Residue replacements in an antibody Fv designed against a ubiquitin-like protein

The target is a ubiquitin-like domain-containing protein from Myrtoideae. The site addressed by the Fv spans the edge of a β-sheet and an adjacent helix, where hydrophobic side chains lie among charged ones.

Target sequence: MAAPITSIGTERIDVRVRGQDDRILYFKINRTARLSRLFNIYCERRQLDVQTVQFLYEGNRITGNQTPQALGLEDGAELCAFVHQTGGGRQQHGHPISR

Starting Fv: VH: EVQLVESGGGLVQPGGSLRLSCAASGFTLSDYEMHWVRQAPGKGLEWVAATVPFAGVTTYADSVKGRFTISADTSKNTAYLQMNSLRAEDTAVYYCARRSLDVDDERPYWGQGTLVTVSS VL: DIQMTQSPSSLSASVGDRVTITCRASQSVSSWLAWYQQKPGKAPKLLIYSASTLQSGVPSRFSGSRSGTDFTLTISSLQPEDFATYYCQQYLDPWTFGQGTKVEIK

Backbone model:
Amino acid sequence: MAAPITSIGTERIDVRVRGQDDRILYFKINRTARLSRLFNIYCERRQLDVQTVQFLYEGNRITGNQTPQALGLEDGAELCAFVHQTGGGRQQHGHPISR
Amino acid sequence: EVQLVESGGGLVQPGGSLRLSCAASGFTLSDYEMHWVRQAPGKGLEWVAATVPFAGVTTYADSVKGRFTISADTSKNTAYLQMNSLRAEDTAVYYCARRSLDVDDERPYWGQGTLVTVSS
Amino acid sequence: DIQMTQSPSSLSASVGDRVTITCRASQSVSSWLAWYQQKPGKAPKLLIYSASTLQSGVPSRFSGSRSGTDFTLTISSLQPEDFATYYCQQYLDPWTFGQGTKVEIK
């Protein structure tokens, strides 16, 4: 049974974001809010430049213009955060995230 | 109405133990980060510990690590601070605070504090 | 940990004065900065959050601003009830506080 997806700003889901170091941060976000709000806050808390970080859901790249509703995120969804890296060994951004 | 009510403060000798409680009402504790912050008499504010109750994640200031344990009982909507091996420098008013996990409202909300005095 | 350096540690002012208190963060805290007023024997009272957003019920003579890692609390016309100690706080991880500024009557 699905709740109305177009609901006003009171319908929130739990989302967790796992970094490359396996540290997890926990958030609540409205299903209709743009994910950029979550991405920015995650990066602020991890002291990362948001422009250097890729976010994945179930292995697929997601973007800040998408919403939980559009992606079909369910309560308790897990996202992964990775620093941009080129496959050819060329690095264009300065902050390593290794641990 | 949202409330955080700290209790369990009192006078204790050095090396003793004390457990503080932070009873929450008006919200579900497991939806928030819970924090303890302390203030020594005439001094500034110092963060002590935090937990995300539903995930069991805890973090501590270096000054209390190994001596203090933050926990929560979601069935009682209450957070705790177990303080062991107390020292005179732990004398302070201890505040409970919450931070929403909500990306839209992360402002801290504070209780009124409970006094802990560590003295011979 | 992010260090918050608050200045001045104290100041003397008269009713009607414009008062400015500053905090500098040792690294970026974005806008995650709060200002508190504290009177003796009381819990800190939230004045400003998100660097510049006035908390409900706080007089409009209080304002906050940000320039990079520098944050300012301003009281545009000091009132008798504003004599207190003020703290800044960054609320990323872990929380850290400025050392406080005591505002006293001249």

All structures are computed, and each effect comes from comparing predicted interfaces rather than from measurement. Antibody residues are marked HC (heavy chain) or LC (light chain) and numbered sequentially along each chain; unmarked residues belong to the target. Each round starts from the best design so far, and only replacements predicted to improve on it are carried forward.

In round 1, the predicted binding outlook for HC D31P is negative. The CDR-H1 aspartate lies against target K28 and forms a salt bridge with it. Proline removes the charge and constrains the backbone, either of which could matter, but the variant cannot be placed reliably enough to read its contacts.

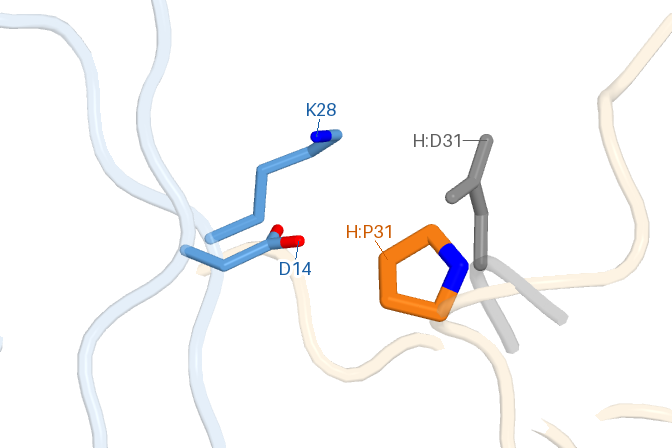
HC D31P near target D14 and K28, with the old side chain in gray, the new one in orange and target residues in blue. Each close-up shows one of several predicted models, with close polar atoms joined by dashes; the discussion ignores those that don't recur across predictions.

In round 2, LC L92N yields a binder predicted to be about equivalent to the best design so far. The CDR-L3 leucine rests on E44 and R45 of the target helix, whereas asparagine lies against R45 and hydrogen bonds to its side chain and backbone. Elsewhere, LC D93 switches its salt bridge from R45 to R23, LC Q27 loses its hydrogen bond to Q47, and HC F54 gains contact with D14. Gains and losses appear to cancel, and leucine stays.

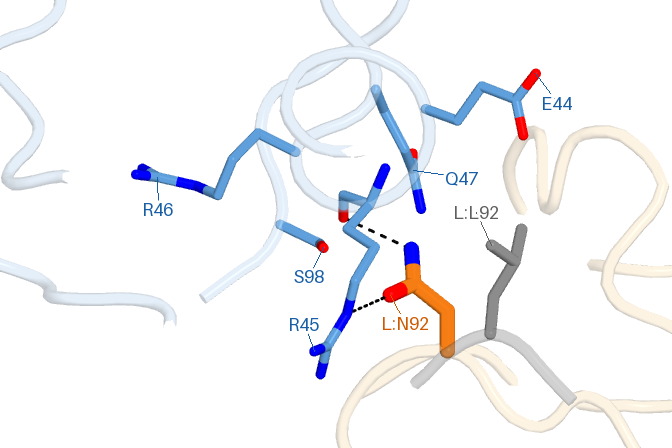
LC L92N with target E44, R45, R46 and Q47.

With HC L101Y in round 3, predicted binding weakens. This CDR-H3 leucine sits against Y26 and F27 of a target strand, while its backbone hydrogen bonds to that of K28. A rigid ring may fit poorly beside this backbone pairing, although the variant's pose is too uncertain to show it.

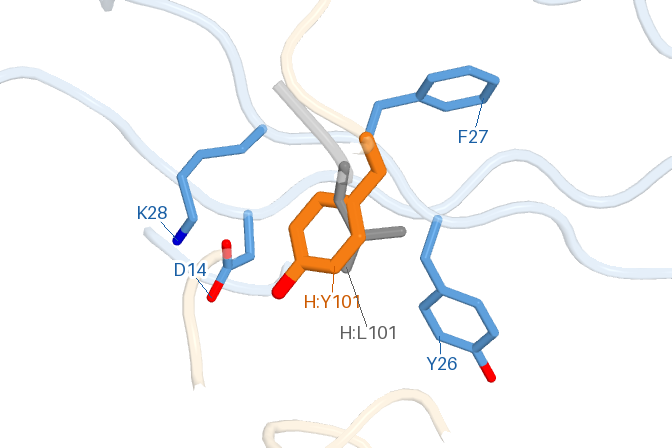
HC L101Y with target D14, Y26, F27 and K28.

In round 4, modelled binding by the HC L101F variant trails that of the best design so far. Again, no dependable arrangement emerges to compare with leucine's contacts on Y26, F27 and K28. Phenylalanine lacks tyrosine's hydroxyl, which suggests that the difficulty lies in the ring they share.

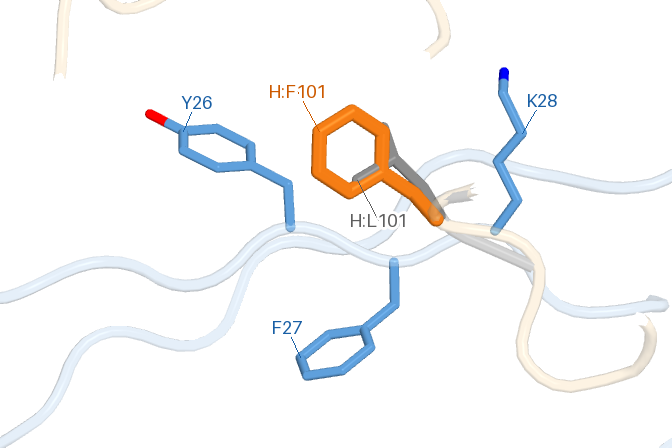
HC L101F with target Y26, F27 and K28.

In round 5, the HC D102N replacement seems to do little to predicted binding. The CDR-H3 aspartate forms a salt bridge with target R12, while neutral asparagine only grazes R12 and K28. The bridge may contribute little, as is common when charges are also well solvated by water. Aspartate is retained.

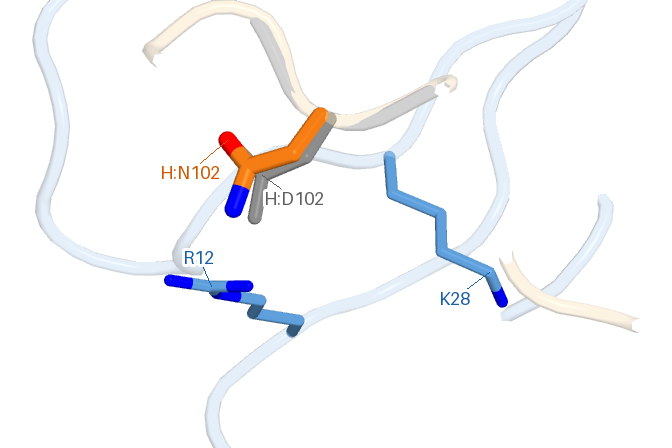
HC D102N with target R12 and K28.

The result for HC R99V in round 6 is much poorer predicted binding. The CDR-H3 arginine sits close to target R45, so its removal might have relieved repulsion between like charges. The valine variant has no trustworthy pose, and the contacts do not explain the loss.

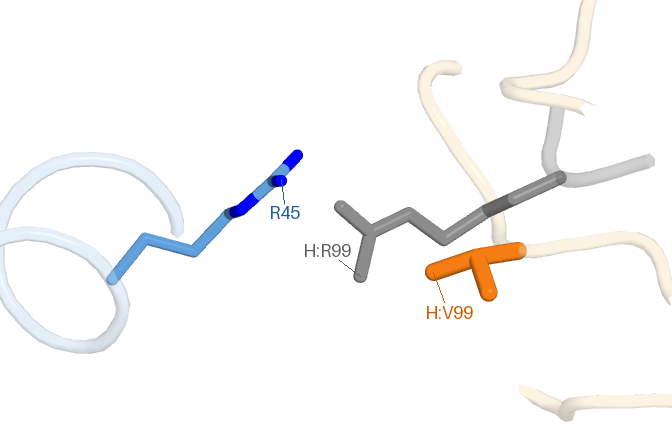
HC R99V with target R45.

In round 7, the computed binding outlook for HC L101R is positive. Arginine preserves leucine's contacts with Y26 and F27 and the backbone pairing with K28. It also lies along K28 and reaches D14 to form a salt bridge, while HC F54 gains contact with D14. Its flexible stem probably serves as leucine did, with the new charge pair outweighing the nearness of positive K28. This variant becomes the best design so far.

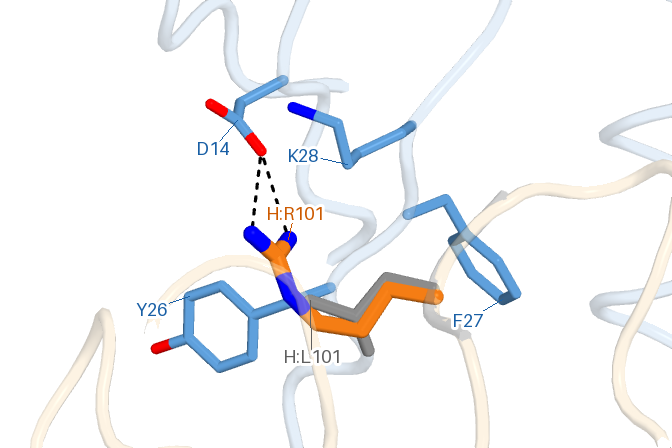
HC L101R with target D14, Y26, F27 and K28.

In round 8, LC D93G, applied to this design, is predicted to yield a looser binder. The CDR-L3 aspartate forms a salt bridge with R45, which glycine hardly reaches. The LC L92 backbone picks up a hydrogen bond to R45, but HC V52 and HC R101 lose contact with Y26, and LC S30 loses its hydrogen bond to E44. The aspartate may therefore help seat the whole Fv, and it stays.

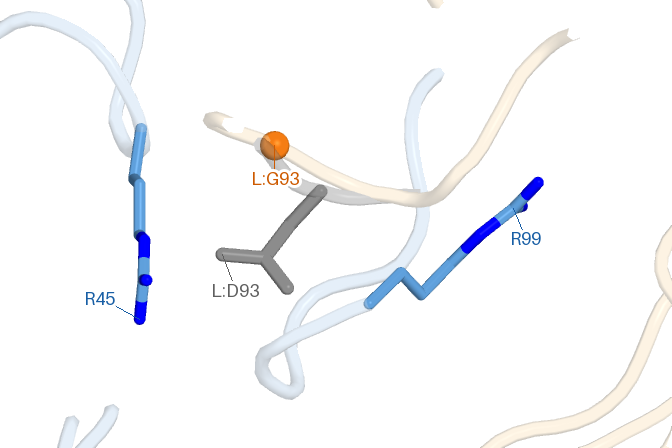
LC D93G with target R45 and R99, the old binder superimposed on the new pose.

With HC F54I in round 9, modelled binding improves. The CDR-H2 phenylalanine lies against D14 and Y26, whereas isoleucine only brushes D14. Reduced contact does not itself explain the gain, though a smaller side chain might leave more room where HC R101 meets D14. The replacement is carried forward, giving HC F54I/L101R.

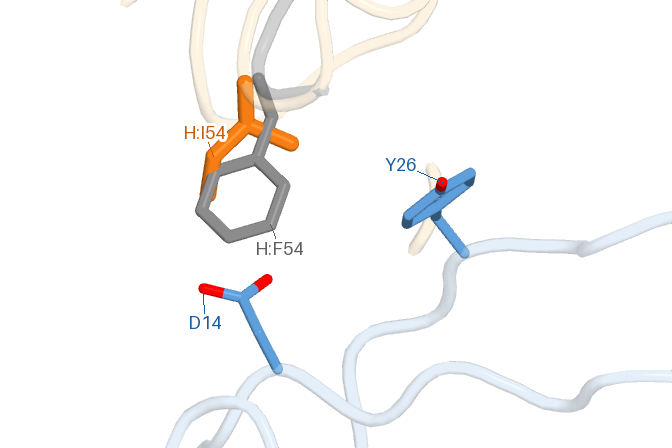
HC F54I with target D14 and Y26.

In round 10, predicted binding by the HC R101T variant falls far behind that of the best design so far. Threonine keeps the contacts with Y26 and F27 and the backbone pairing, but loses the D14 salt bridge and the packing along K28. HC D31 now lies near the like-charged D14, and HC I54 gains contact with Y26 as HC V57 loses it. Arginine's reach and charge thus appear important, and it is kept.

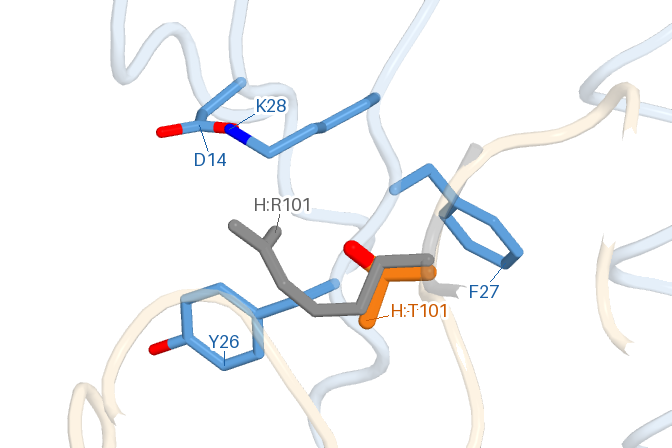
HC R101T with target D14, Y26, F27 and K28.

In round 11, the HC R99L replacement seems to hurt predicted binding severely. Unlike arginine, leucine brings no positive charge near R45, but it finds no lasting target contact, and the salt bridge from LC D93 to R45 disappears. Since valine also fares badly, this arginine may have an indirect role, perhaps organizing the antibody's nearby acidic side chains.

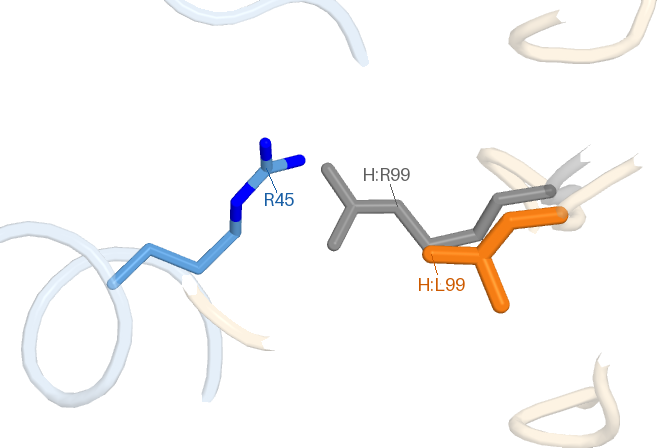
HC R99L with target R45.

For HC V103G in round 12, the outcome is poorer computed binding. The CDR-H3 valine nestles among F27, I29, L38 and I41, between strand and helix, and pairs its backbone with K28. Glycine gives up these contacts for a backbone hydrogen bond to R37, while HC R101 gains a hydrogen bond to the F27 backbone. These bonds apparently cannot compensate for vacating the hydrophobic patch.

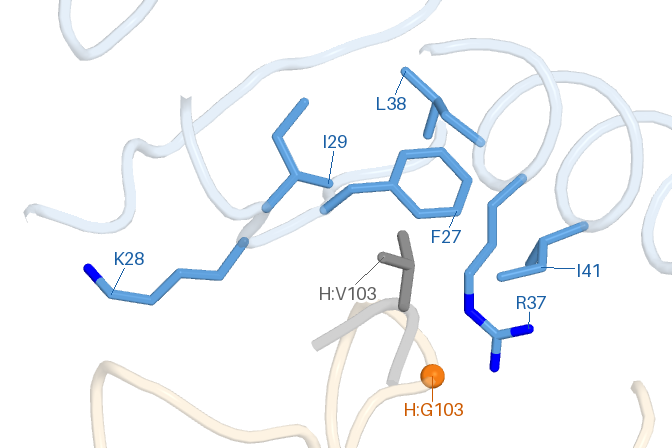
HC V103G with target F27, K28, I29, R37, L38 and I41.

In round 13, the predicted binding outlook for LC W32Y is positive. The CDR-L1 tryptophan contacts I41 and R45 and hydrogen bonds to E44, while tyrosine rests on I41 and E44. LC S30 loses its own hydrogen bond to E44, and HC R101 gains one to the F27 backbone. The smaller ring may let the Fv settle more comfortably across helix and strand. LC W32Y joins HC F54I/L101R in the best design so far.

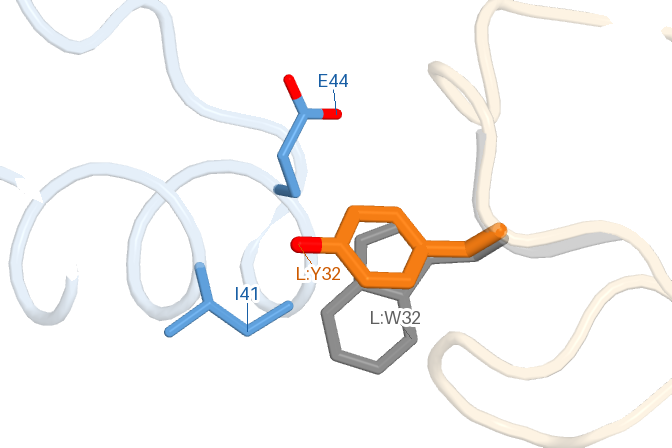
LC W32Y with target I41 and E44, the old binder superimposed on the new pose.

In round 14, LC S30T is expected to yield a looser binder of the target. The CDR-L1 serine lies against E44, and threonine keeps that contact while adding a hydrogen bond to it. The contacts do not account for the decline, although the extra methyl group could be awkward to accommodate. Serine stays.

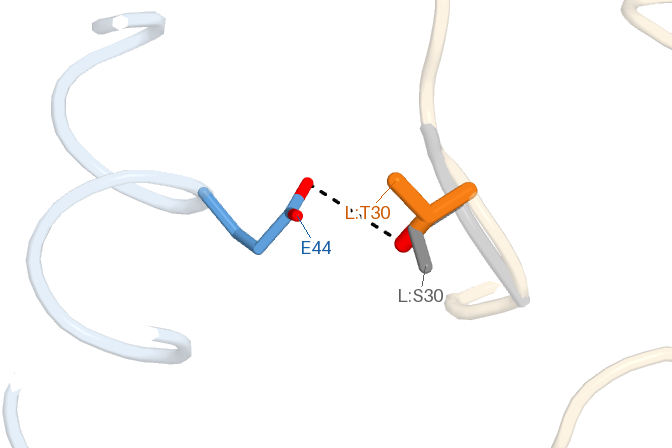
LC S30T with target E44.

With LC Q27M in round 15, predicted binding holds about steady. The CDR-L1 glutamine hydrogen bonds to Q47 in the loop beyond the target helix, whereas methionine makes only glancing contact there. This peripheral bond appears dispensable, but the replacement offers no advantage and is not kept.

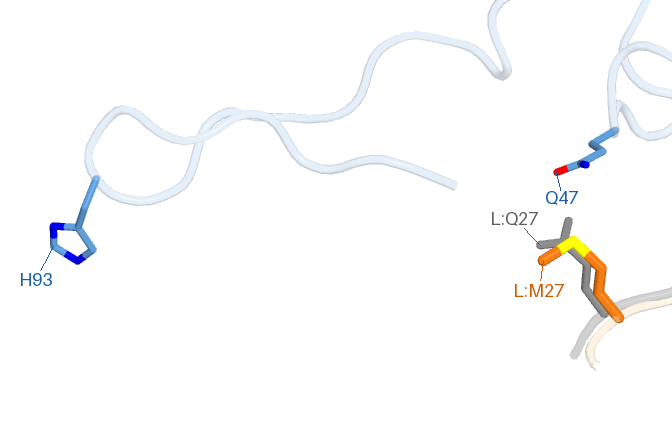
LC Q27M with target Q47 and H93.

In round 16, computed binding by the HC D31S variant trails that of the best design so far. Serine scarcely reaches K28, forfeiting the aspartate's packing and salt bridge. HC R101 also loses its hydrogen bond to the F27 backbone, although HC E106 gains a salt bridge with R45. Taken with the proline result, this suggests that the negative charge facing K28 matters.

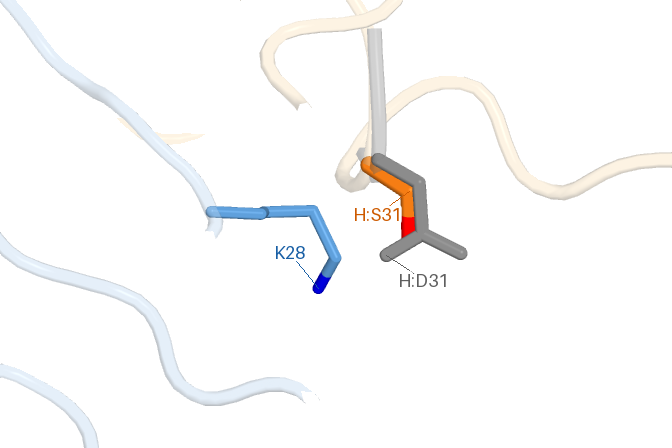
HC D31S with target K28.

In round 17, the LC V29I replacement seems to leave predicted binding much as it was. Valine and isoleucine at this CDR-L1 position both merely skim E44, so the added carbon probably has little to engage. Valine is retained.

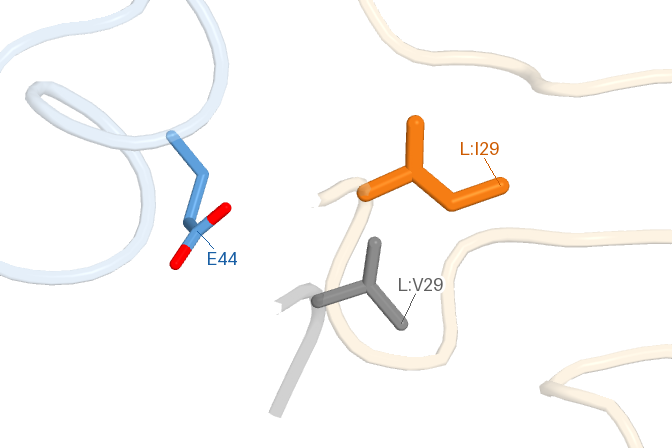
LC V29I with target E44.

The best design overall combines HC F54I/L101R with LC W32Y. It is predicted to bind far better than the starting Fv, with moderate confidence in the modelled interface.

Final Fv: VH: EVQLVESGGGLVQPGGSLRLSCAASGFTLSDYEMHWVRQAPGKGLEWVAATVPIAGVTTYADSVKGRFTISADTSKNTAYLQMNSLRAEDTAVYYCARRSRDVDDERPYWGQGTLVTVSS VL: DIQMTQSPSSLSASVGDRVTITCRASQSVSSYLAWYQQKPGKAPKLLIYSASTLQSGVPSRFSGSRSGTDFTLTISSLQPEDFATYYCQQYLDPWTFGQGTKVEIK

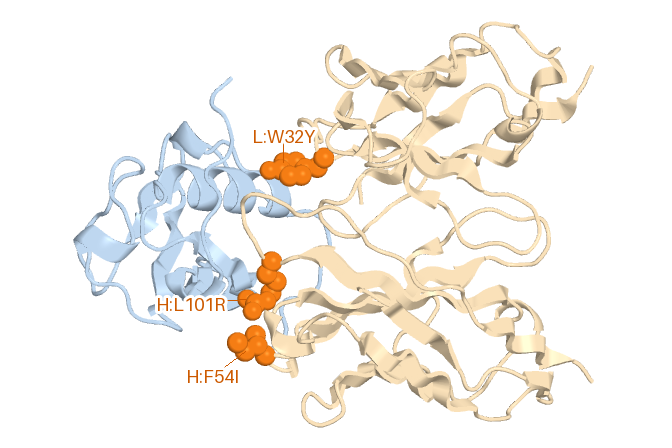
The final complex, with the target in pale blue, the Fv in pale orange and the side chains of HC F54I/L101R and LC W32Y as orange spheres.

The predictions favor a binder whose CDR-H3 pairs with the target backbone at K28, with arginine at HC 101 to cover Y26 and F27 and reach D14, and valine at HC 103 to fill the patch between strand and helix. Around this core they favor aspartates at HC 31 and LC 93, facing K28 and R45, along with isoleucine over phenylalanine at HC 54 and tyrosine over tryptophan at LC 32. Salt bridges from HC E33 to R45 and HC D104 to R37 are also present but untested. HC 102, LC 27, LC 29 and LC 92 each tolerate the one alternative tried.

The predictions disfavor aromatic rings or threonine at HC 101, glycine at HC 103, loss of the acids at HC 31 and LC 93, and threonine at LC 30 despite its added hydrogen bond. They strongly disfavor exchanging HC R99 for valine or leucine, even though that arginine sits beside a like charge on the target.